# Design review: a minibinder for a bacterial acyltransferase

Target, a bacterial acyltransferase: MKKIILIIIKSINKILYSNYDVENSVHSQIVILKHGFFQKILGFNRHVPWPVHYSSTVAPCAKIDPGTRTPGLGKNCHIDARNGIVFGKNVWIGPGVKIISMNHNLNNYHNYIKANPIEIGDNCWLGADSIILSEVKLAEHTIVAAGAIVTKSFPEGNIVIGGNPAKIIKELPLYKNQND

Starting minibinder: GRSDRNMAEARAMFVRFMEARERRREQRQQARNAFDDHGDDDEDEDDEIEDLIDLLKGMLLVLRALLQ

The predicted pose of the binder on its target:
């Protein structure tokens, strides 16, 4: 009955996402199916191997290490990985988040600057409408408050950052894993 | 051509369908007096069979439009 339908959906999802681990996904098969319909049937973000929202921009996906979740699944995200982006395990990204690895020469906008990749550590949570700028490295368990503009790295871990420019606003205890 | 127009229509139909679905989800949360907000970066779907059937019907309607 419902279990049989979900098995069929999983089989469909494996066809839609041949380069994504549908079997061990953190997302339900129904979530994967609906985004797969947008991506693989209707052509929104077709090139991205993992589920992403039709309204989000995620490119180039070849320069993204997605970690264990699916960057860009939230609505209206903009993920510009032209200088690389590396996500750790269990990174949560709210709607409207911008992660921008590209920079331009300040004195000649036609010149792109090569830069180190953006790195987002394990168990980070990027709050809705926050912006992560080029070369930023966030250590593990860094929560970025909604609307924050992150212009520099934060190596501390176990913190909340917020504001424009973002600053530490709270210390957190260690992240507690739910299951192993 | 017709194929391109069919795709454009199919995309618009499914976007509108999914936006309408999201509005109903928000209304259900409001009716539950959902003070608890779960920040999330994904759309987790309730496993109600009625929501699944609704989704599949929407997909089928869009596929019919695409293949006309």
């Amino acid at each position: 009955m419902k279990k049989i339908i979900l098995i069929i959906i999983k089989s469909i999802n494996k066809i839609l996402y041949s380069n994504y681990d549908v079997e061990n996904s953190v997302h339900s098969q129904i979530v994967i199916l609906k985004h797969g319909f947008f991506q693989k049937i209707l052509g929104f973000n077709r090139h991205v191997p993992w589920p992403v929202h039709y309204s989000s921009t995620v490119a180039p996906c070849a320069k993204i290490d997605p970690g264990t979740r699916t960057p860009g699944l939230g609505k209206n995200c903009h993920i510009d990985a032209r200088n690389g982006i590396v996500f750790g395990k269990n990174v949560w990204i709210g709607p409207g988040v911008k992660i921008i690895s590209m920079n331009h020469n300040l004195n000649n906008y036609h010149n792109y600057i090569k830069a180190n990749p953006i790195e987002i550590g394990d168990n980070c949570w990027l709050g809705a409408d926050s912006i992560i700028l080029s070369e930023v490295k966030l250590a593990e368990h860094t929560i970025v408050a909604a609307g924050a503009i992150v212009t520099k790295s934060f190596p501390e871990g176990n913190i909340v950052i917020g504001g424009n420019p973002a600053k530490i606003i709270k210390e957190l205890p260690l992240y507690k894993n739910q299951n192993d | 051509g017709r194929s391109d127009r069919n795709m454009a229509e199919a995309r618009a139909m499914f976007v509108r369908f999914m936006e309408a679905r999201e509005r109903r989800r928000e209304q259900r949360q409001q009716a539950r007096n959902a003070f608890d907000d779960h920040g999330d970066d994904d759309e987790d779907e309730d496993d109600e069979i009625e929501d699944l059937i609704d989704l599949l019907k929407g997909m089928l309607l869009v596929l019919r439009a695409l293949l006309q």

All structures here were computed, and every effect on binding was judged from a modelled interface rather than measured.

## Step 1: V15->T, E22->M, E43->D

In the starting design, the first reference, binder V15 in helix 1 rested against target Y54. E22 in the same helix only grazed target K75, and E43 in helix 2 brushed target V31. Predicted binding was reduced, so the reference stayed.

T15 still met target Y54, M22 had no lasting partner, and D43 lay against target V31 and formed a salt bridge with target K34. Elsewhere, binder V62 lost touch with target L42. A more polar side chain beside the tyrosine ring may have cost more than the salt bridge gave, though the mutations were not separated.

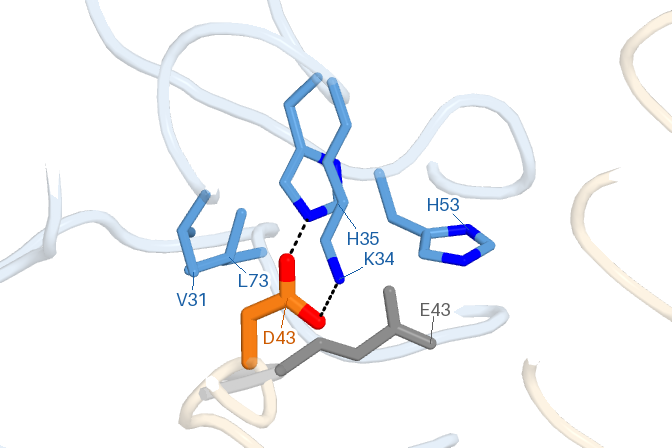
E43->D with target V31, K34 and H35, showing the old side chain in gray, the new one in orange and target residues in blue. Throughout, dashed lines are the polar contacts of just the one model drawn; some don't hold up in repeat predictions, and the text doesn't count them.

## Step 2: A10->V, E45->K, L56->R

Binder A10 in helix 1 lightly touched target L42. In helix 2, E45 had no regular partner and L56 skimmed target L33. Predicted binding was sharply reduced, and the mutations were dropped.

The binder could no longer be placed reliably, leaving no new contacts to read. Two added positive charges may have been unwelcome near a lysine-bearing target surface, or valine may have suited the helix less well than alanine.

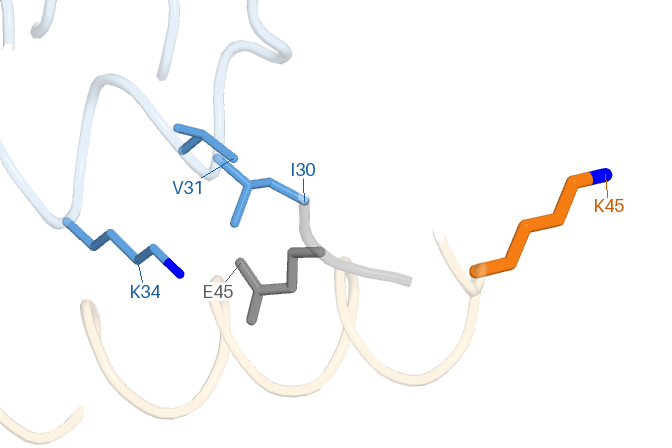
E45->K with target I30, V31 and K34.

## Step 3: D41->E, D44->K

Neither of these aspartates, early in the binder's helix 2, held on to the target. Lengthening one and reversing the charge of the other left predicted binding essentially unchanged, and the reference was retained.

The binder shifted on the target, but E41 and K44 found no partners either. Both positions probably faced solvent, where either charge is easily accommodated.

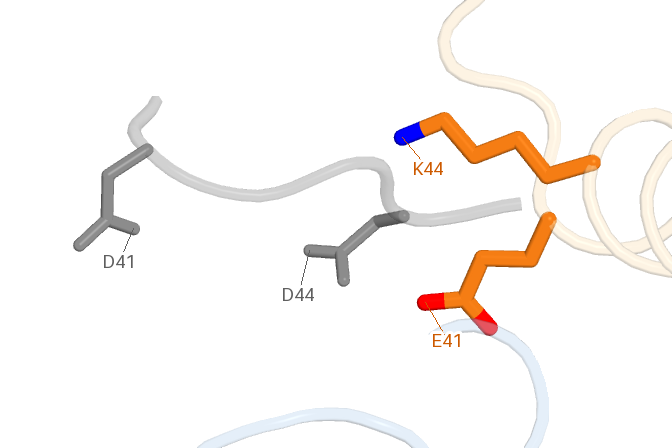
D41->E and D44->K, with no target residue near enough to draw.

## Step 4: R11->Y, D44->Y

Binder R11 in helix 1 donated a hydrogen bond to the backbone of target L42 and lay against target L42 and F44, while binder D44 was free of the target. The two tyrosines greatly reduced predicted binding and were not kept.

No dependable bound arrangement emerged. Arginine offers a flexible stem for packing and a tip that can reach a backbone carbonyl, a combination a rigid ring would struggle to copy. Position 44 had tolerated lysine, making R11->Y the likelier cause.

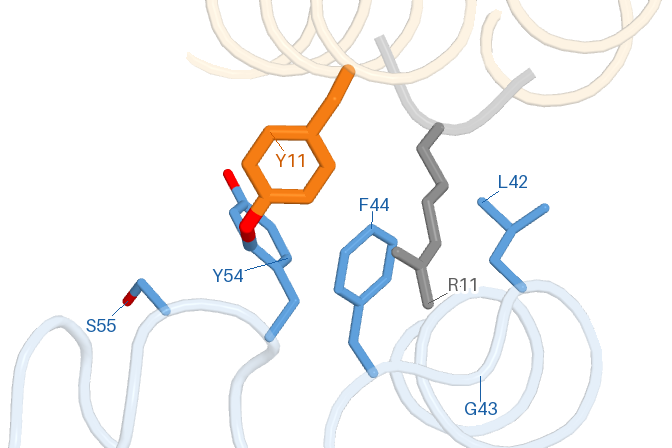
R11->Y with target L42, G43, F44 and Y54.

## Step 5: R32->Q, V62->A

Binder R32 in helix 1 made no sustained contact, whereas V62, late in helix 2, sat against target F37 and L42. Predicted binding improved, and this variant became the reference.

Q32 stayed clear of the target, and A62 touched only target F37. The binder shifted, and its L55 gained a contact with target L33. The smaller, helix-friendly alanine may have let helix 2 settle more comfortably, but removing the charge at 32 could also have contributed.

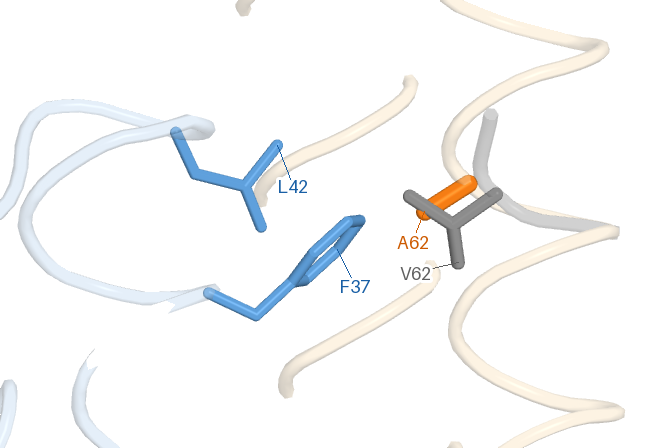
V62->A with target F37 and L42.

## Step 6: A12->E, E19->D

In helix 1 of the new reference, A12 had no target partner and E19 was hydrogen-bonded to target Y54. With both replaced, predicted binding was about the same, so neither mutation was carried forward.

E12 remained unengaged and D19 preserved the hydrogen bond. The shorter carboxylate could apparently still reach the tyrosine.

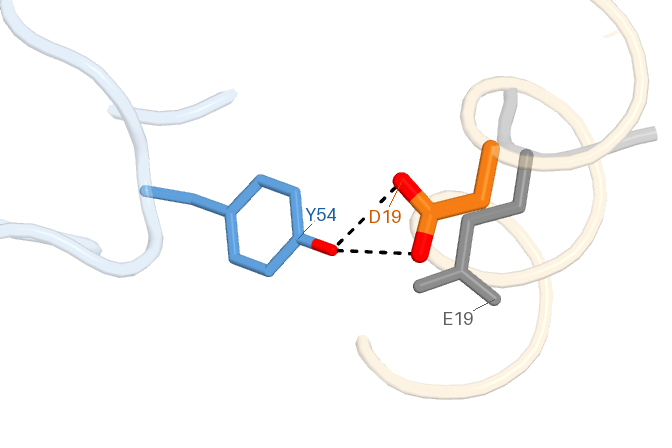
E19->D with target Y54.

## Step 7: E45->R, L55->F

In helix 2 of the reference, E45 now formed a salt bridge with target K2, and L55 nestled against target L33 and K34. This pair was discarded after it strongly reduced predicted binding.

The model found no convincing placement. Arginine would turn an attraction to target K2 into a repulsion, and phenylalanine might crowd the space that leucine filled. Either could explain the loss.

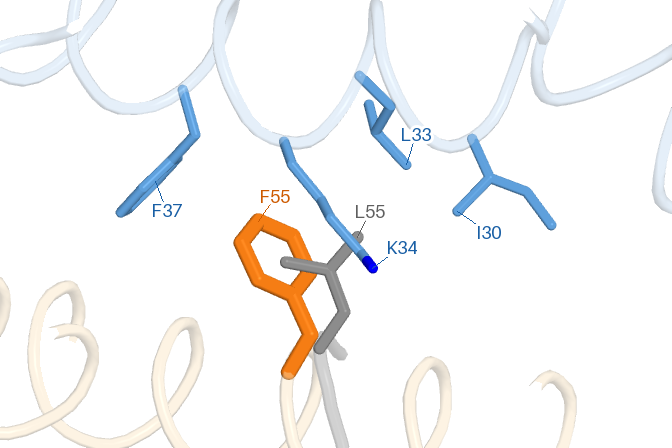
L55->F with target I30, L33, K34 and F37.

## Step 8: F14->W, E19->I

Binder F14 in helix 1 contacted a hydrophobic cluster of target F37, F38 and L42, and binder E19 held its hydrogen bond to target Y54. Predicted binding was much reduced, and the reference stood.

The binder's position became uncertain. Tryptophan may have been too large for the cluster, while isoleucine had no polar group to maintain the hydrogen bond.

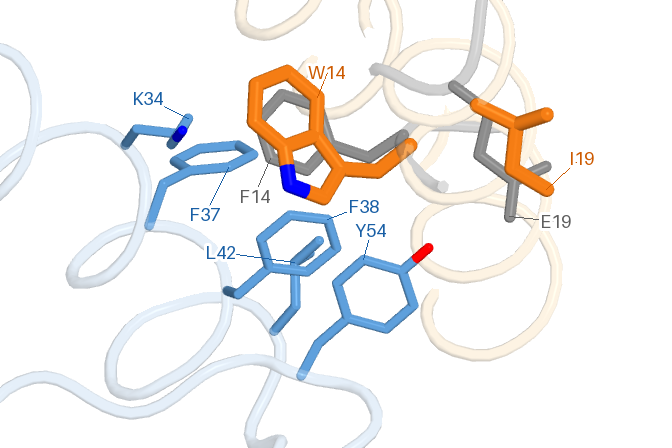
F14->W and E19->I with target K34, F37, F38, L42 and Y54.

## Step 9: F14->E, V15->I, L52->M

Binder F14 lay on target F37, F38 and L42, and V15 on target Y54. In helix 2, L52 leaned on target I9 and I30. A large reduction in predicted binding followed, and the variant was set aside.

No trustworthy complex was obtained. The mutations at 15 and 52 kept their hydrophobic character, so the main suspect was glutamate at 14, which would put a charge among nonpolar side chains. With step 8, this suggested that both size and chemistry mattered there.

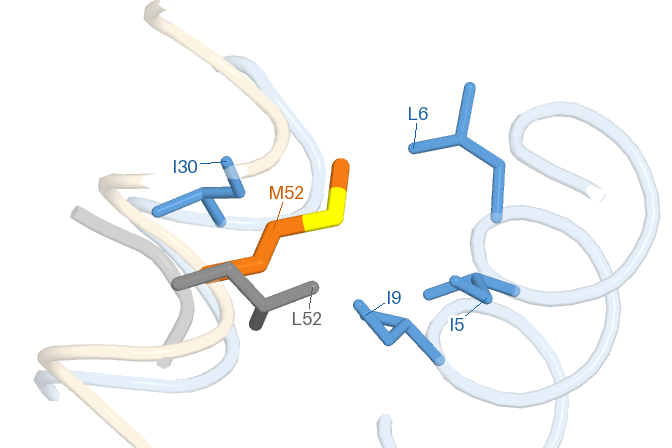
L52->M with target I5, L6, I9 and I30.

## Step 10: R11->Y, E45->Q

Binder R11 engaged the backbone of target L42 and the side of target F44, and binder E45 paired with target K2. These mutations reduced predicted binding severely and were not adopted.

The binder had no well-defined site. Glutamine kept glutamate's shape but lacked the charge for a salt bridge. Tyrosine at 11 had now accompanied a large loss with two different partners, which strengthened the case against it.

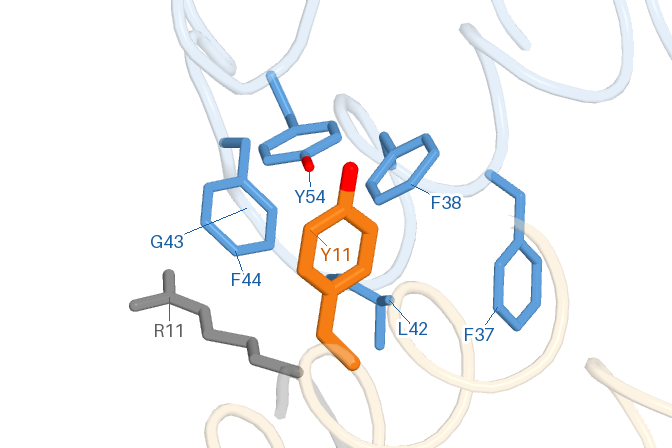
R11->Y with target F38, L42, G43 and F44.

## Step 11: G1->S, D4->A, E22->D

None of these binder residues, G1 at the N-terminus or D4 and E22 in helix 1, kept a contact with the target. Predicted binding was improved, and all three mutations passed into the next reference.

The new side chains made no lasting contacts either. However, binder R21 no longer sat close to target K34, which may have eased a repulsion between positive charges. The contacts did not show which mutation was responsible.

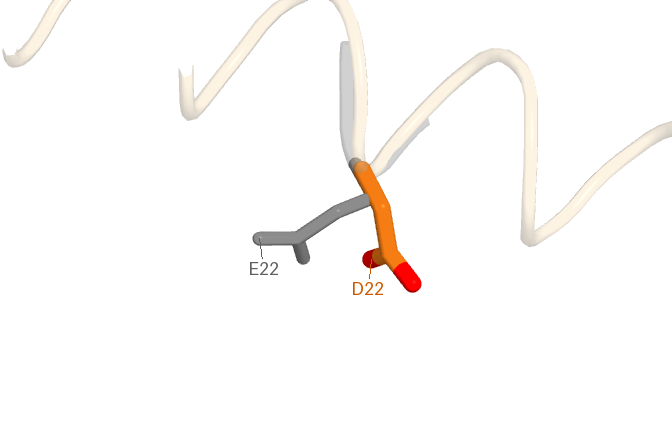
E22->D, with no target residue within drawing range.

## Step 12: E19->P, E26->L, A62->E

Binder E19 was hydrogen-bonded to target Y54, E26 further along helix 1 was unpartnered, and A62 touched target F37. Predicted binding was heavily reduced, leaving the step 11 reference in place.

No bound geometry could be trusted. Proline would remove the hydrogen bond and probably distort helix 1. Glutamate at 62 would press a charge against an aromatic ring, where only small nonpolar residues had been accommodated.

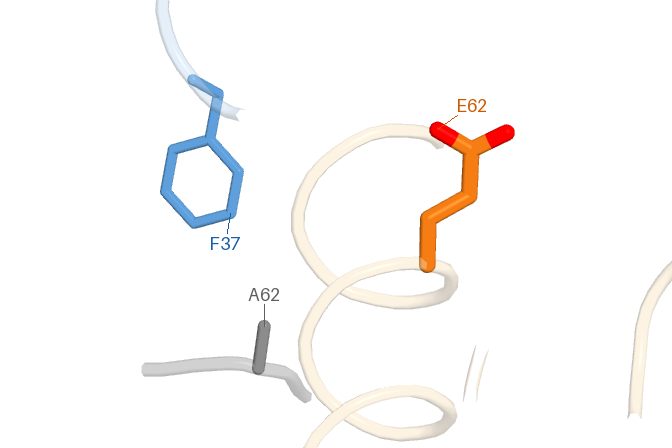
A62->E with target F37.

## Step 13: E19->K, E48->K, L55->A

Binder E19 bonded to target Y54, E48 in helix 2 just reached target I30, and L55 covered target L33 and K34. The variant showed far lower predicted binding and was dropped.

Its placement was unreliable. Two charge reversals may have disfavored approach to the target's lysines, and alanine would give up much of leucine's packing. Alongside step 7, this hinted that position 55 suited a medium-sized side chain.

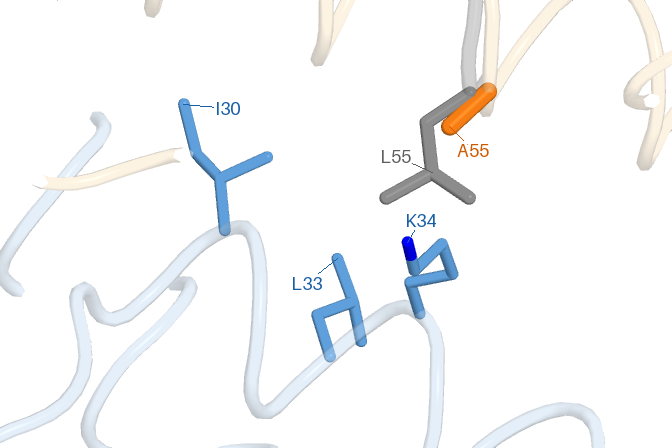
L55->A with target I30, L33 and K34.

## Step 14: E43->D, L60->T

In this reference, neither E43 nor L60 in the binder's helix 2 had a consistent target contact. Predicted binding was effectively unchanged, and the reference remained.

D43 and T60 were likewise unengaged, and binder E45 stopped packing against target K2. The salt bridge that D43 made in step 1 did not return, so it probably depended on the surrounding design.

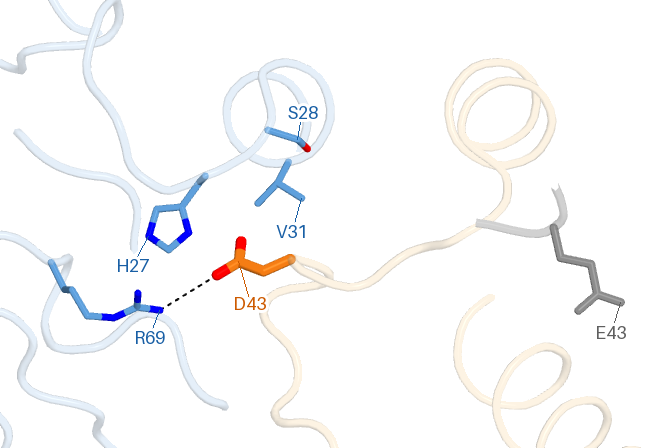
E43->D with target H27, S28, V31 and R69.

## Step 15: R11->Y, E19->Y, L55->Y

Binder R11 met target L42 and F44, E19 bonded to target Y54, and L55 lay on target L33 and K34. Three tyrosines in their place reduced predicted binding by a wide margin, and none was kept.

The model could not settle on a complex. Bulky rings at three contact positions, spread over both helices, probably disturbed the fit, though their shares could not be separated.

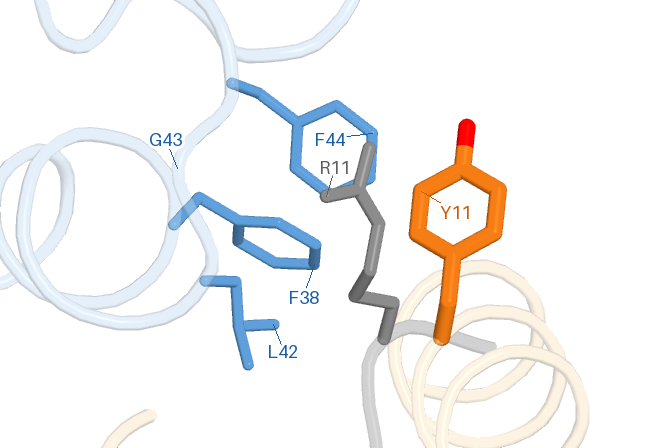
R11->Y with target F38, L42, G43 and F44.

## Step 16: R11->D, L55->K, M59->R

Binder R11 supplied the hydrogen bond to the backbone of target L42, L55 contacted target L33 and K34, and M59 in helix 2 rested on target F37. Predicted binding was drastically reduced, and the reference held.

No credible bound structure resulted. Aspartate is short and cannot normally donate a hydrogen bond to a carbonyl. K55 and R59 would bring positive charges onto a hydrophobic face, close to target K34.

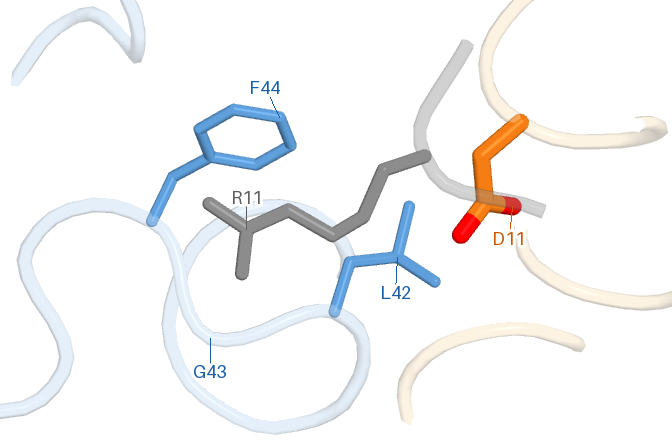
R11->D with target L42, G43 and F44.

## The final design

The best design was the step 11 reference: SRSARNMAEARAMFVRFMEARDRRREQRQQAQNAFDDHGDDDEDEDDEIEDLIDLLKGMLLALRALLQ

It carried G1->S, D4->A, E22->D, R32->Q and V62->A. Its predicted binding was greatly improved over the start, and its interface was modelled with confidence.

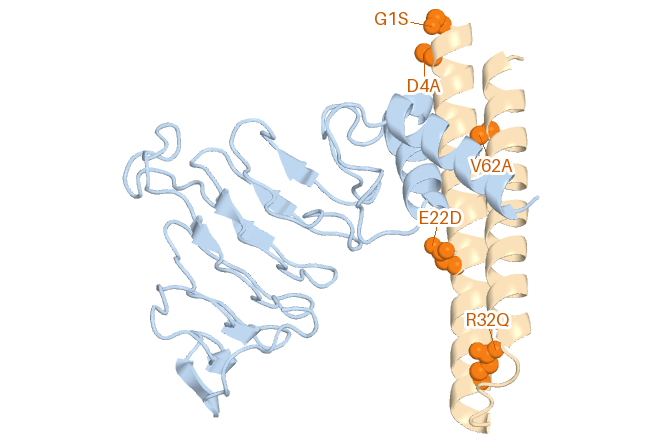
The final complex, with the target in pale blue, the binder in pale orange and side chains that differ from the start as orange spheres.

## What this target wants from a binder

The predictions favored hydrophobic cover for the target's helical face from both binder helices. In helix 1, M7 met target L42, F14 met target F37, F38 and L42, V15 met target F44 and Y54, and M18 met target K34 and F38. In helix 2, L52 met target I9 and I30, L55 met target L33 and K34, and M59, A62 and L63 surrounded target F37. Phenylalanine at 14, leucine at 55 and a small nonpolar residue at 62 were the preferred choices.

Three polar interactions completed the modelled interface: arginine at 11 for the backbone of target L42, a carboxylate of either length at 19 for target Y54, and glutamate at 45 for target K2.

The predictions disfavored replacing binder R11, larger rings at 14 or 55, charges at 14, 55, 59 or 62, and added positive charge near the target's lysines. Because every step combined mutations, these remained inferences about individual positions. Both gains came from modest mutations, mostly away from the interface, that left the main contacts intact.